# Fitting a minibinder to a TetR-like helical surface

A surface rich in nonpolar side chains poses a problem of fit. Burying it is generally favorable, but a partner must follow its contours while accommodating the polar groups around it. The target here was a TetR-like C-terminal domain-containing protein from Liquorilactobacillus uvarum, whose largely helical site mixed aliphatic and aromatic residues with scattered charges. Every structure and outcome below was computed, and none was measured in a laboratory.

Target sequence: MIKQRFKGDTCVVLRTVFEVLKGTDPEIVKFAIDKQNHYTFLEEIFKGAKEATRPFIMQRIKWLTDTQFDYYYAYVTNGVIGIISQWIRSGMTHNTDKIEKMFVLLLEQSKRDLETRSLEFRKLK

Starting binder: PPPPTEEELERRIERALRPFRRMARAVAKAIDDRPFEFFEDGTPPDVDDPEELADTIFAPVVPEVPDEDRNIARLFFAFYKFLIIFFIS

Predicted starting complex, target first:
């Protein structure tokens, strides 16, 4: 039941992101996340987390190549930015609890797909 | 008060990144300095408790930033911790 503990932890940490966003000046939030201005300071954070997590996930999914990890990481991180950007664009008024739950479900499904469709990904070498 | 200028926002973001950069360098060094057994047999230190690993890596980094930048710094740490937990779980 290790998956269930991590699902709860992932949801709790994502909730923290939204709570911080709610407490932050909207102009700062928009500037910090707006990719159109080419100021994606989150890229520094994402790059740091990418390299910190690489050895752990490569050990856990032994068939996974660095290239496959690079693309999956990009998929996940751009998904996070996209959902937060959509919430900001809507005026920051939608129920974040539902957004958090939906995104966790999407992320967990994507990880399951990676694991269950591994033969196709292994051919991309 | 008037909205902050782009230059003011960049300055505030750079200040808020400073504690994150110190933490990220410390994490990178810990991974590089980790004994052979961290990856021996394919098991990092206590894979069953990634929250404990995150606490070990990120303890005791407390952002020391001006109050006006504190939420920006908290945002950086929240994103970083989220990504760490998601990917190593």
């Amino acid at each position: 039941m290790i998956k269930q503990r991590f699902k709860g932890d992932t949801c709790v940490v994502l909730r923290t992101v939204f709570e911080v966003l709610k407490g932050t000046d909207p102009e700062i939030v928009k500037f910090a996340i707006d990719k159109q201005n080419h100021y994606t300071f989150l890229e520094e954070i994402f790059k740091g987390a990418k390299e910190a997590t690489r050895p752990f996930i490569m050990q856990r999914i032994k068939w996974l190549t660095d290239t496959q990890f690079d693309y999956y990481y990009a998929y996940v991180t751009n998904g996070v930015i996209g959902i937060i950007s959509q919430w900001i664009r809507s005026g920051m008024t939608h129920n974040t609890d539902k957004i958090e739950k939906m995104f966790v479900l999407l992320l967990e499904q994507s990880k399951r797909d990676l694991e269950t469709r591994s033969l196709e990904f292994r051919k991309l070498k | 008060p008037p909205p902050p200028t782009e230059e003011e926002l960049e300055r505030r973001i750079e200040r808020a990144l400073r504690p994150f950069r110190r933490m990220a360098r410390a994490v990178a060094k810990a991974i590089d300095d980790r004994p052979f057994e961290f990856f021996e047999d394919g098991t990092p230190p206590d894979v069953d408790d990634p929250e404990e690993l995150a606490d070990t890596i990120f303890a005791p980094v407390v952002p020391e930033v001006p109050d006006e930048d504190r939420n920006i710094a908290r945002l950086f740490f929240a994103f970083y911790k989220f990504l760490i937990i998601f990917f190593i779980s």

The binder had 89 residues and three helices, with helix 3 lying along the site and helices 1 and 2 flanking it. Each mutant was built on the running best and compared with it. Swaps always refer to the binder, and the residues that a swapped position touched belong to the target.

## The flanking helices and the edges of the site

The first mutant combined Pro35 to Val with Asn71 to Gln. Pro35 had no steady contact, while Asn71 lay against Thr24 and hydrogen-bonded to the backbone of Gly23. With these swaps, the binder was predicted to rank above the starting design, and it became the running best. Val35 rested on Pro55 and Phe56, and the longer Gln71 kept Thr24 while bonding to the backbone of Asp25. Added nonpolar contact or a better-placed amide could explain the gain, but neither swap was tested alone.

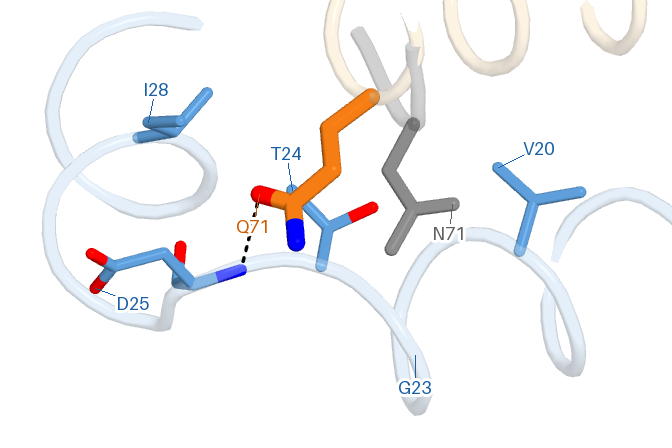
Asn71 to Gln near the target's Gly23, Thr24 and Asp25, with the old side chain gray, the new one orange and target residues blue. Here and below, any dashes link polar atoms that lie close in one sampled model; some don't hold up in repeat predictions, and the text doesn't count them.

Thr56 to Arg changed a helix 2 residue with no lasting hold on the target. For this variant, predicted binding deteriorated. Arginine found no steady partner either, so the contacts did not explain the loss.

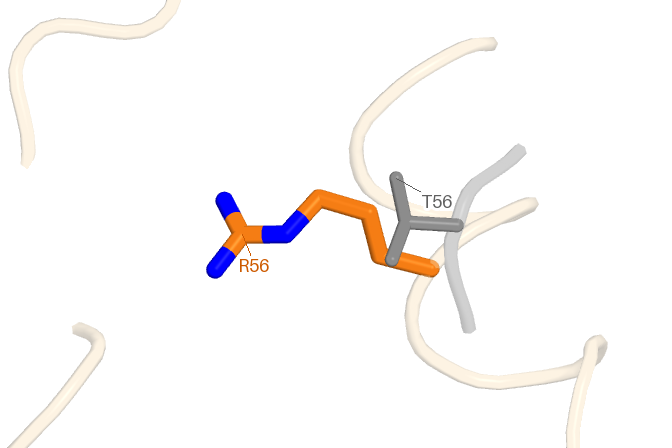
Thr56 to Arg, with no target residue close enough to be drawn.

Ile13 to Lys altered a helix 1 side chain that sat against Phe31 and Phe41. When lysine was introduced, binding was expected to weaken. It kept Phe41 but lost Phe31, probably because a flexible chain with a charged tip suited this aromatic patch less than a branched hydrocarbon did.

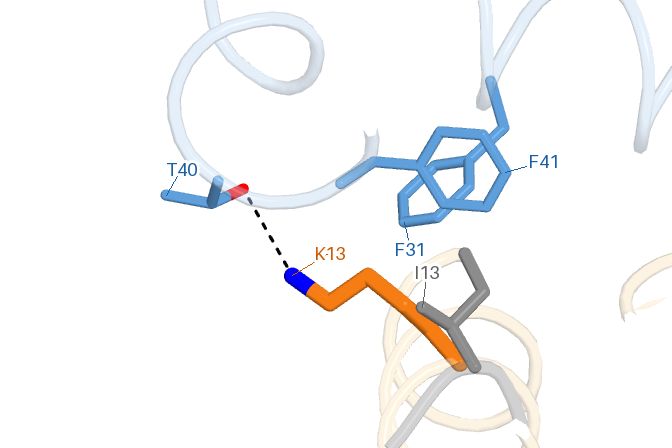
Ile13 to Lys beside the target's Phe31, Thr40 and Phe41.

Ile31 to Leu moved the branch point of a side chain touching Ala52. With leucine, the binder was predicted to rank alongside the running best, which was retained. Leu31 reached Phe56 as well as Ala52, but the position apparently accepted either isomer.

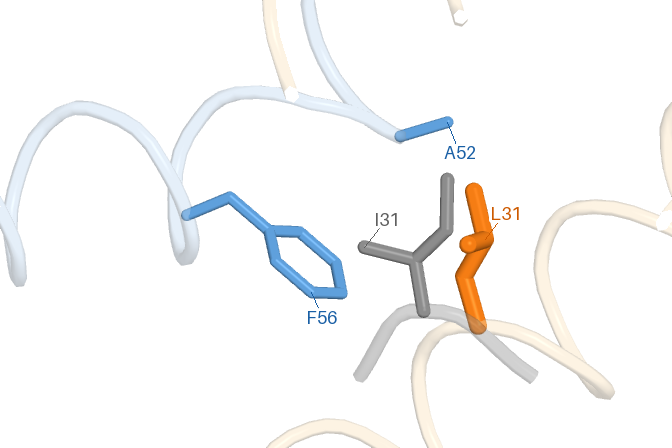
Ile31 to Leu near the target's Ala52 and Phe56.

Pro50 to Met was paired with Ile84 to Trp. The proline had rested on Arg5 and Phe6, and the isoleucine on Ala49. For this double mutant, modelled binding declined. Met50 had no steady contact, and Trp84 met Thr53 in place of Ala49. Losing the proline's contacts or forcing a bulky indole against the target helix might each have been responsible.

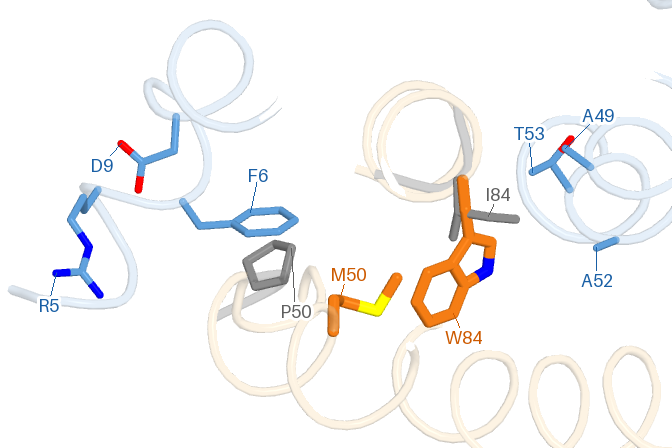
Pro50 to Met and Ile84 to Trp, with the target's Arg5, Phe6, Ala49 and Thr53.

Val35 to Ile enlarged the residue lying on Pro55 and Phe56. With the extra carbon introduced, binding was expected to stay about the same, and valine remained. Isoleucine touched the same partners, suggesting that valine already covered what was within reach.

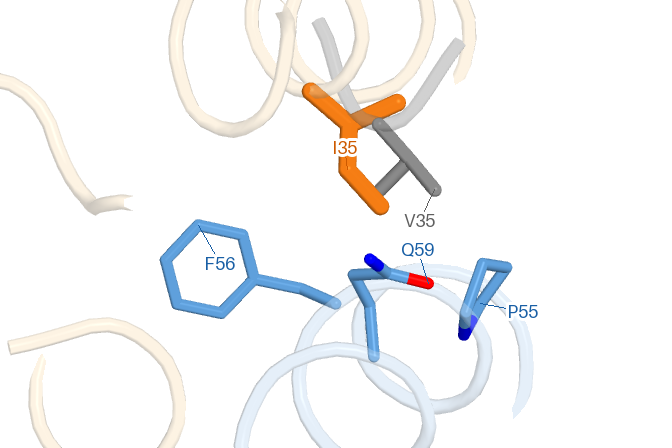
Val35 to Ile beside the target's Pro55, Phe56 and Gln59.

Arg21 to Tyr replaced the helix 1 residue that formed a salt bridge with Glu44. With tyrosine, the binder was predicted to rank below the running best. The new ring made no steady contact, so the likely cost was an ion pair surrendered with nothing to replace it.

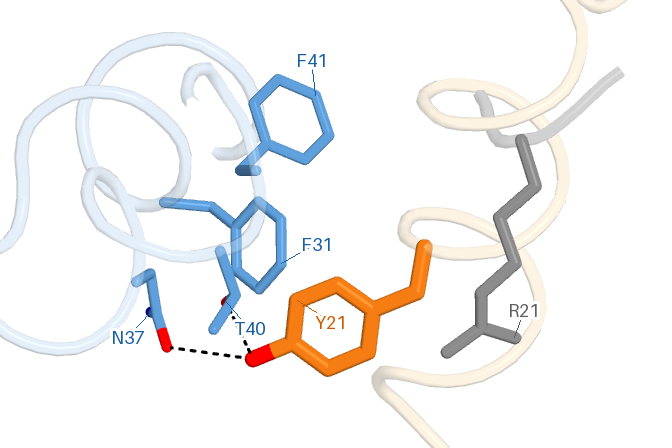
Arg21 to Tyr, with the old binder laid onto the new pose and the target's Phe31, Asn37, Thr40 and Phe41 drawn.

Val47 to Thr put a hydroxyl on a loop residue that only grazed Arg5. For this variant, computed binding worsened. Thr47 brushed Lys3 instead, and the binder's Ser89 lost a backbone hydrogen bond to the target's Lys111. Such faint local contacts offered no clear explanation.

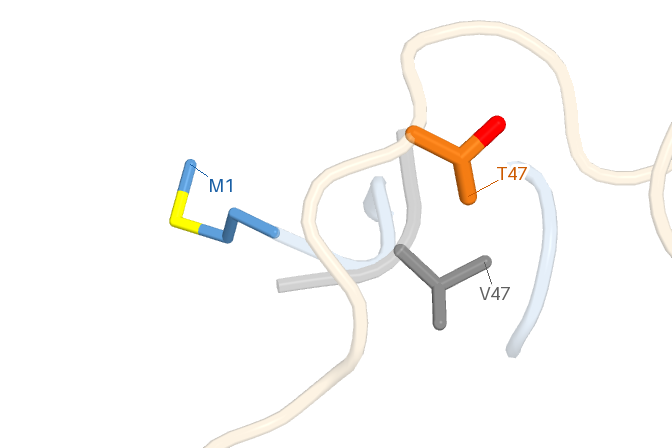
Val47 to Thr, with the old binder laid onto the new pose and the target's Met1 drawn.

## Helix 3 and the nonpolar center

Phe79 to Tyr modified a ring enclosed by the target's Val17, Leu42, Phe46, Val80 and Ile84. Once tyrosine was introduced, binding was expected to weaken. The ring kept the other partners but lost Val17 and Phe46. A hydroxyl gives up its hydrogen bonds to water on burial, and this oily pocket probably offered little in return.

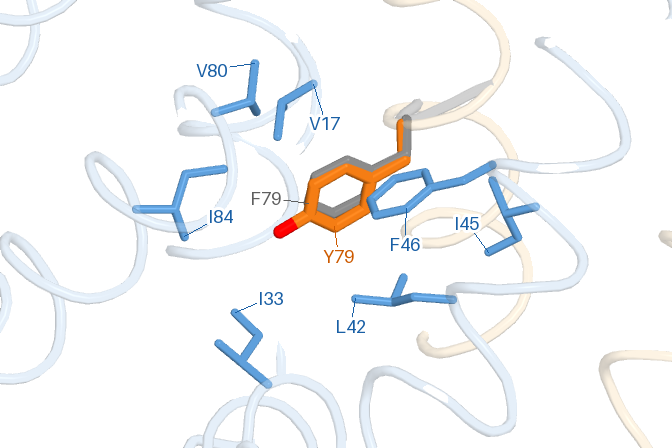
Phe79 to Tyr among the target's Val17, Leu42, Phe46, Val80 and Ile84.

Leu75 to Ala shortened a side chain that covered Val20 and Leu21. With alanine, the binder was predicted to rank far below the running best. The methyl group scarcely reached either residue, and the binder's Gln71 lost its bond to the backbone of the target's Asp25. Leucine seemed both to fill this patch and to steady the start of helix 3.

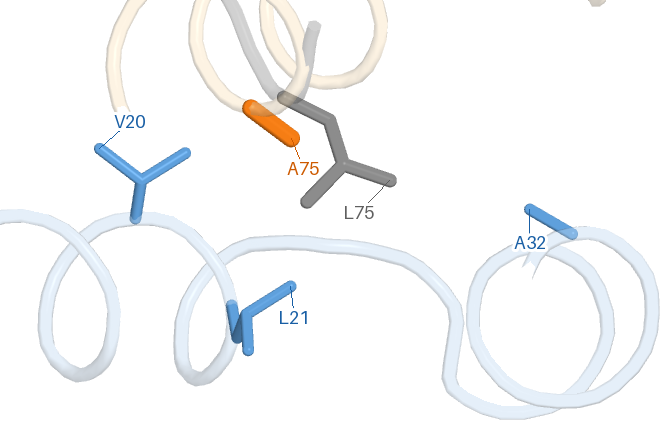
Leu75 to Ala near the target's Val20, Leu21 and Ala32.

Ile84 to Val removed a carbon from the binder residue facing Ala49. For this variant, predicted binding improved, and it became the running best. Val84 touched both Ala49 and Thr53, while the binder's Leu9, Glu10 and Leu17 gained contacts with the target's Ile28, His38 and Ile45, respectively. A smaller side chain may have let the helices settle together, a reading compatible with the earlier mutant carrying tryptophan here.

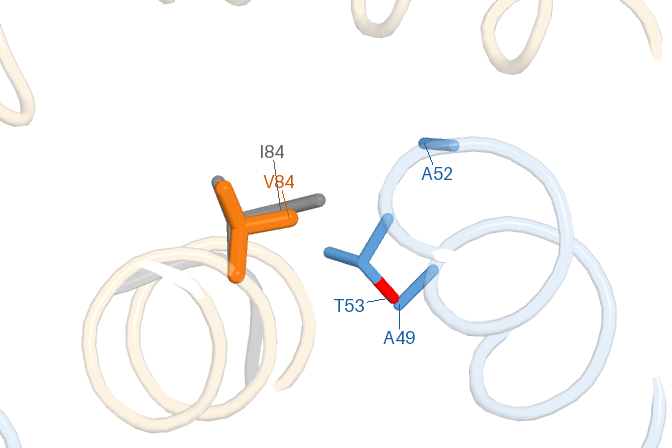
Ile84 to Val opposite the target's Ala49, Ala52 and Thr53.

Ile88 to Ala trimmed a residue that leaned on Phe56 and made a backbone hydrogen bond to Arg60. When alanine was introduced, binding was expected to weaken sharply. Ala88 only skimmed Thr53 and Phe56, and the binder's Val35 and Phe87 lost contact with the target's Phe56 and Ile57, respectively. Isoleucine's bulk probably held this cluster together.

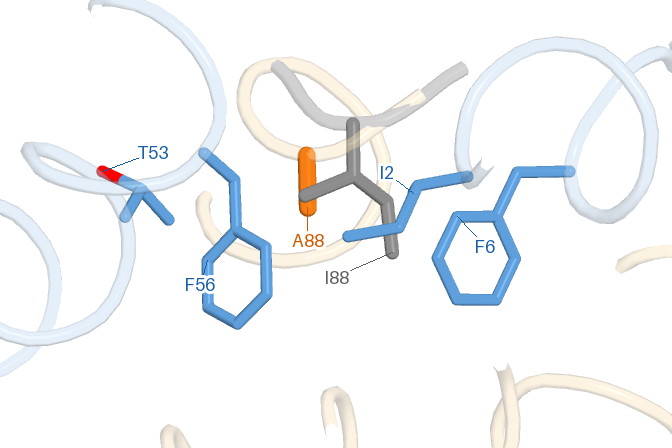
Ile88 to Ala near the target's Ile2, Phe6, Thr53 and Phe56.

Ile72 to Met exchanged a branched side chain on Ile28 for an unbranched one. With methionine, the binder was predicted to rank far below the running best. Met72 still touched Ile28, but the binder's Leu9 lost that same partner, and its Leu17 left the target's Glu44 and Ile45. Isoleucine's compact shape may have helped position helix 1, although the local contact alone did not account for so large a drop.

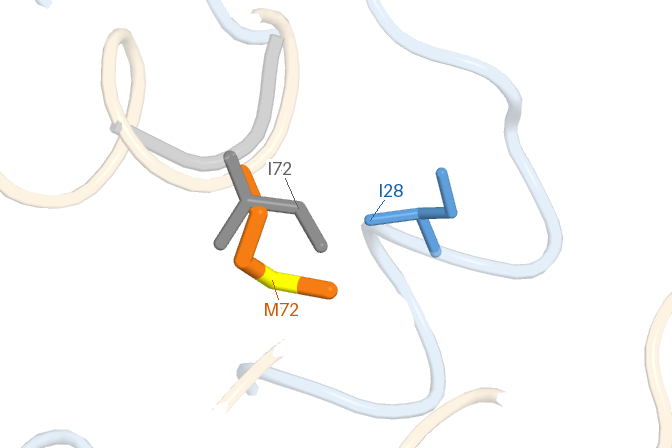
Ile72 to Met beside the target's Ile28.

## Helix 3 and the walls of its groove

Ile85 to Leu reshaped the side chain resting on Val13. For this variant, predicted binding persisted essentially unchanged, and the swap was not kept. Leucine also sat on Val13, suggesting that either branching pattern could supply the contact.

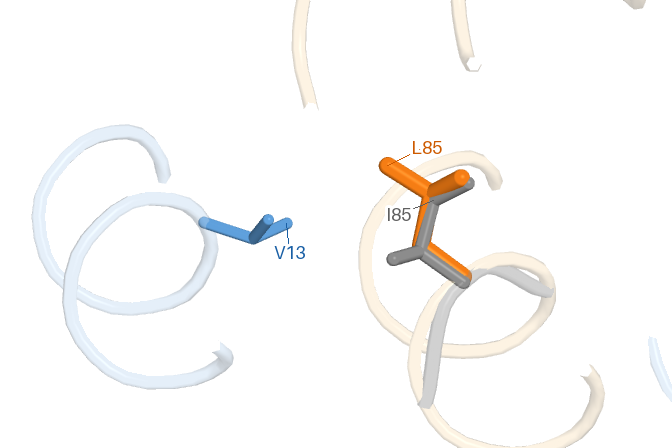
Ile85 to Leu beside the target's Val13.

Ala24 to Gln came with Leu83 to Thr. Ala24 had lain against Gly48, and Leu83 among Phe46, Ala49 and Thr77. With both introduced, binding was expected to fall steeply. Gln24 made only glancing contacts with Glu44, Ile45 and Gly48, while Thr83 kept Phe46 and Ala49 but traded Thr77 for Tyr73. The binder's Tyr80 also lost its hydrogen bond to the backbone of the target's Gly48. Crowding at the glycine and a shorter, more polar residue in the core were both plausible causes, and they could not be separated.

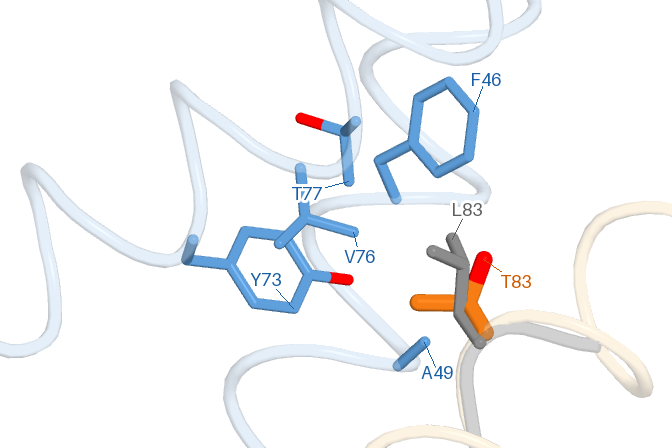
Leu83 to Thr among the target's Phe46, Ala49, Tyr73, Val76 and Thr77.

Phe86 to Trp was combined with Ile88 to Ala. Phe86 had touched Thr10, Val76, Leu107 and Lys111, while Ile88 had rested on Phe56. With this pair, the binder was predicted to rank far below the running best. Trp86 kept Thr10, Leu107 and a backbone bond to Lys111, reached Glu108 and lost Val76. Ala88 merely brushed Phe6 and Thr53. Since the alanine swap alone had caused a large predicted loss, the tryptophan's own effect remained unknown.

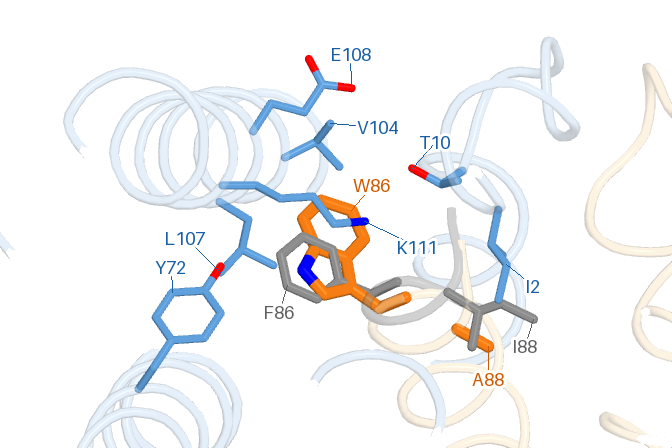
Phe86 to Trp and Ile88 to Ala, with the target's Ile2, Thr10, Leu107, Glu108 and Lys111.

Arg74 to Phe accompanied Ile85 to Leu. The arginine had only grazed Val20, and the isoleucine had lain on Val13. For this double mutant, modelled binding deteriorated greatly. Phe74 was just as marginal against Val20, and Leu85 kept Val13. Because the leucine swap alone had been about neutral, Phe74 was the likely cause. Its contacts did not show why, though an exposed ring in place of a charge may have unsettled the binder.

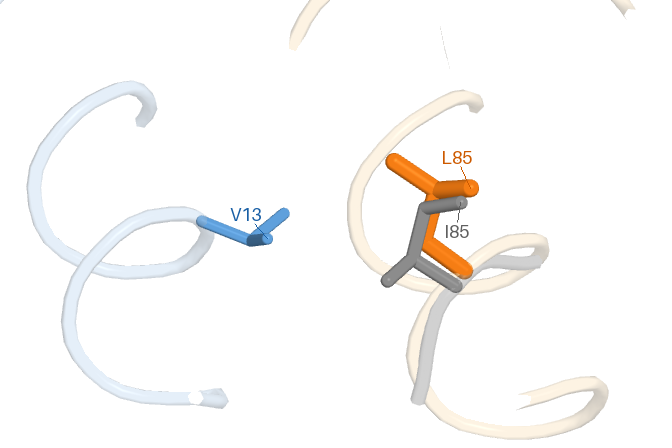
Ile85 to Leu in the double mutant, next to the target's Val13.

Ala78 to Met and Phe82 to Trp enlarged residues on successive helical turns. Ala78 had touched Val17 and Val20, and Phe82 had touched Val13, Leu14 and Val80. When both were introduced, binding was expected to weaken markedly. Each kept its partners, with Met78 adding Thr16 and Trp82 adding Val17 and Leu107, but the binder's Ile85 lost the target's Val13. Together they may have overfilled the groove, though neither could be blamed individually.

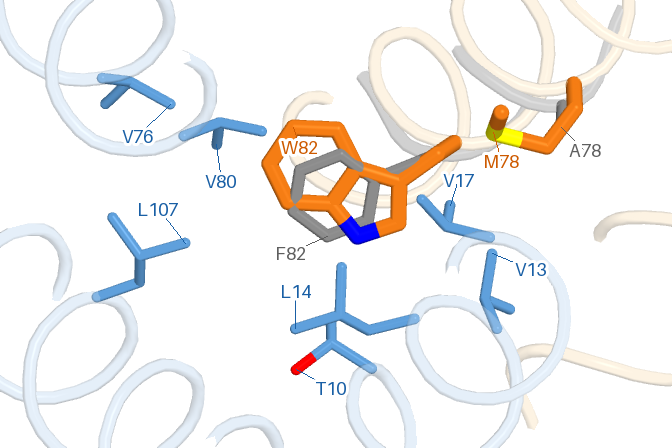
Ala78 to Met and Phe82 to Trp, with the target's Val13, Leu14, Val17, Val80 and Leu107.

## The assembled interface

The best design overall carried Pro35 to Val, Asn71 to Gln and Ile84 to Val. It was predicted to bind far better than the starting design, and its interface was modelled with confidence.

Final binder: PPPPTEEELERRIERALRPFRRMARAVAKAIDDRVFEFFEDGTPPDVDDPEELADTIFAPVVPEVPDEDRQIARLFFAFYKFLVIFFIS

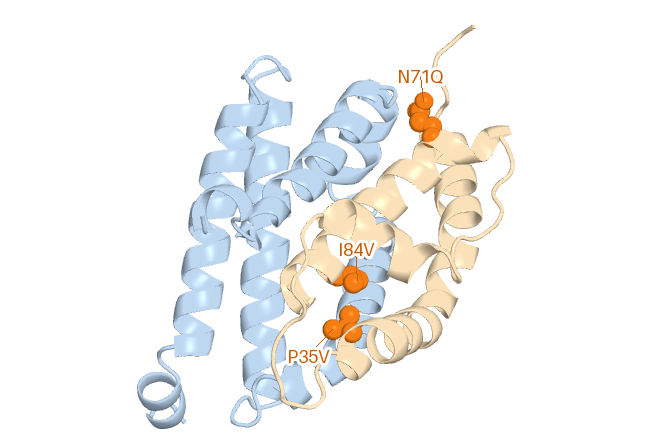
The final complex, with the target pale blue, the binder pale orange and side chains that differ from the start as orange spheres.

The predictions favored a closely fitted nonpolar face on helix 3. The binder's Ile72 covered the target's Ile28, Leu75 covered Val20 and Leu21, Phe79 filled the pocket around Val17 and Leu42, and Ile88 lay on Phe56. Binder position 84 did best with a small, branched valine opposite the target's Ala49 and Thr53. The binder's Phe82, Leu83, Phe86 and Phe87 completed this face, although none was varied alone.

On the flanks, the predictions favored a hydrocarbon at binder position 13 against the target's Phe31 and Phe41, and arginine at 21 opposite its Glu44. Val35 and Gln71 were favored as a pair, while positions 31, 35 and 85 tolerated similar branched residues.

They disfavored shrinking binder residues 75 or 88 to alanine, placing methionine at 72, adding polarity at 13 or 79, and enlarging 78 and 82 together. Even the peripheral Val47, Thr56 and probably Arg74 were better left alone. Overall, the modelled site rewarded side chains of matching size and shape, and extra contacts alone did not ensure stronger predicted binding.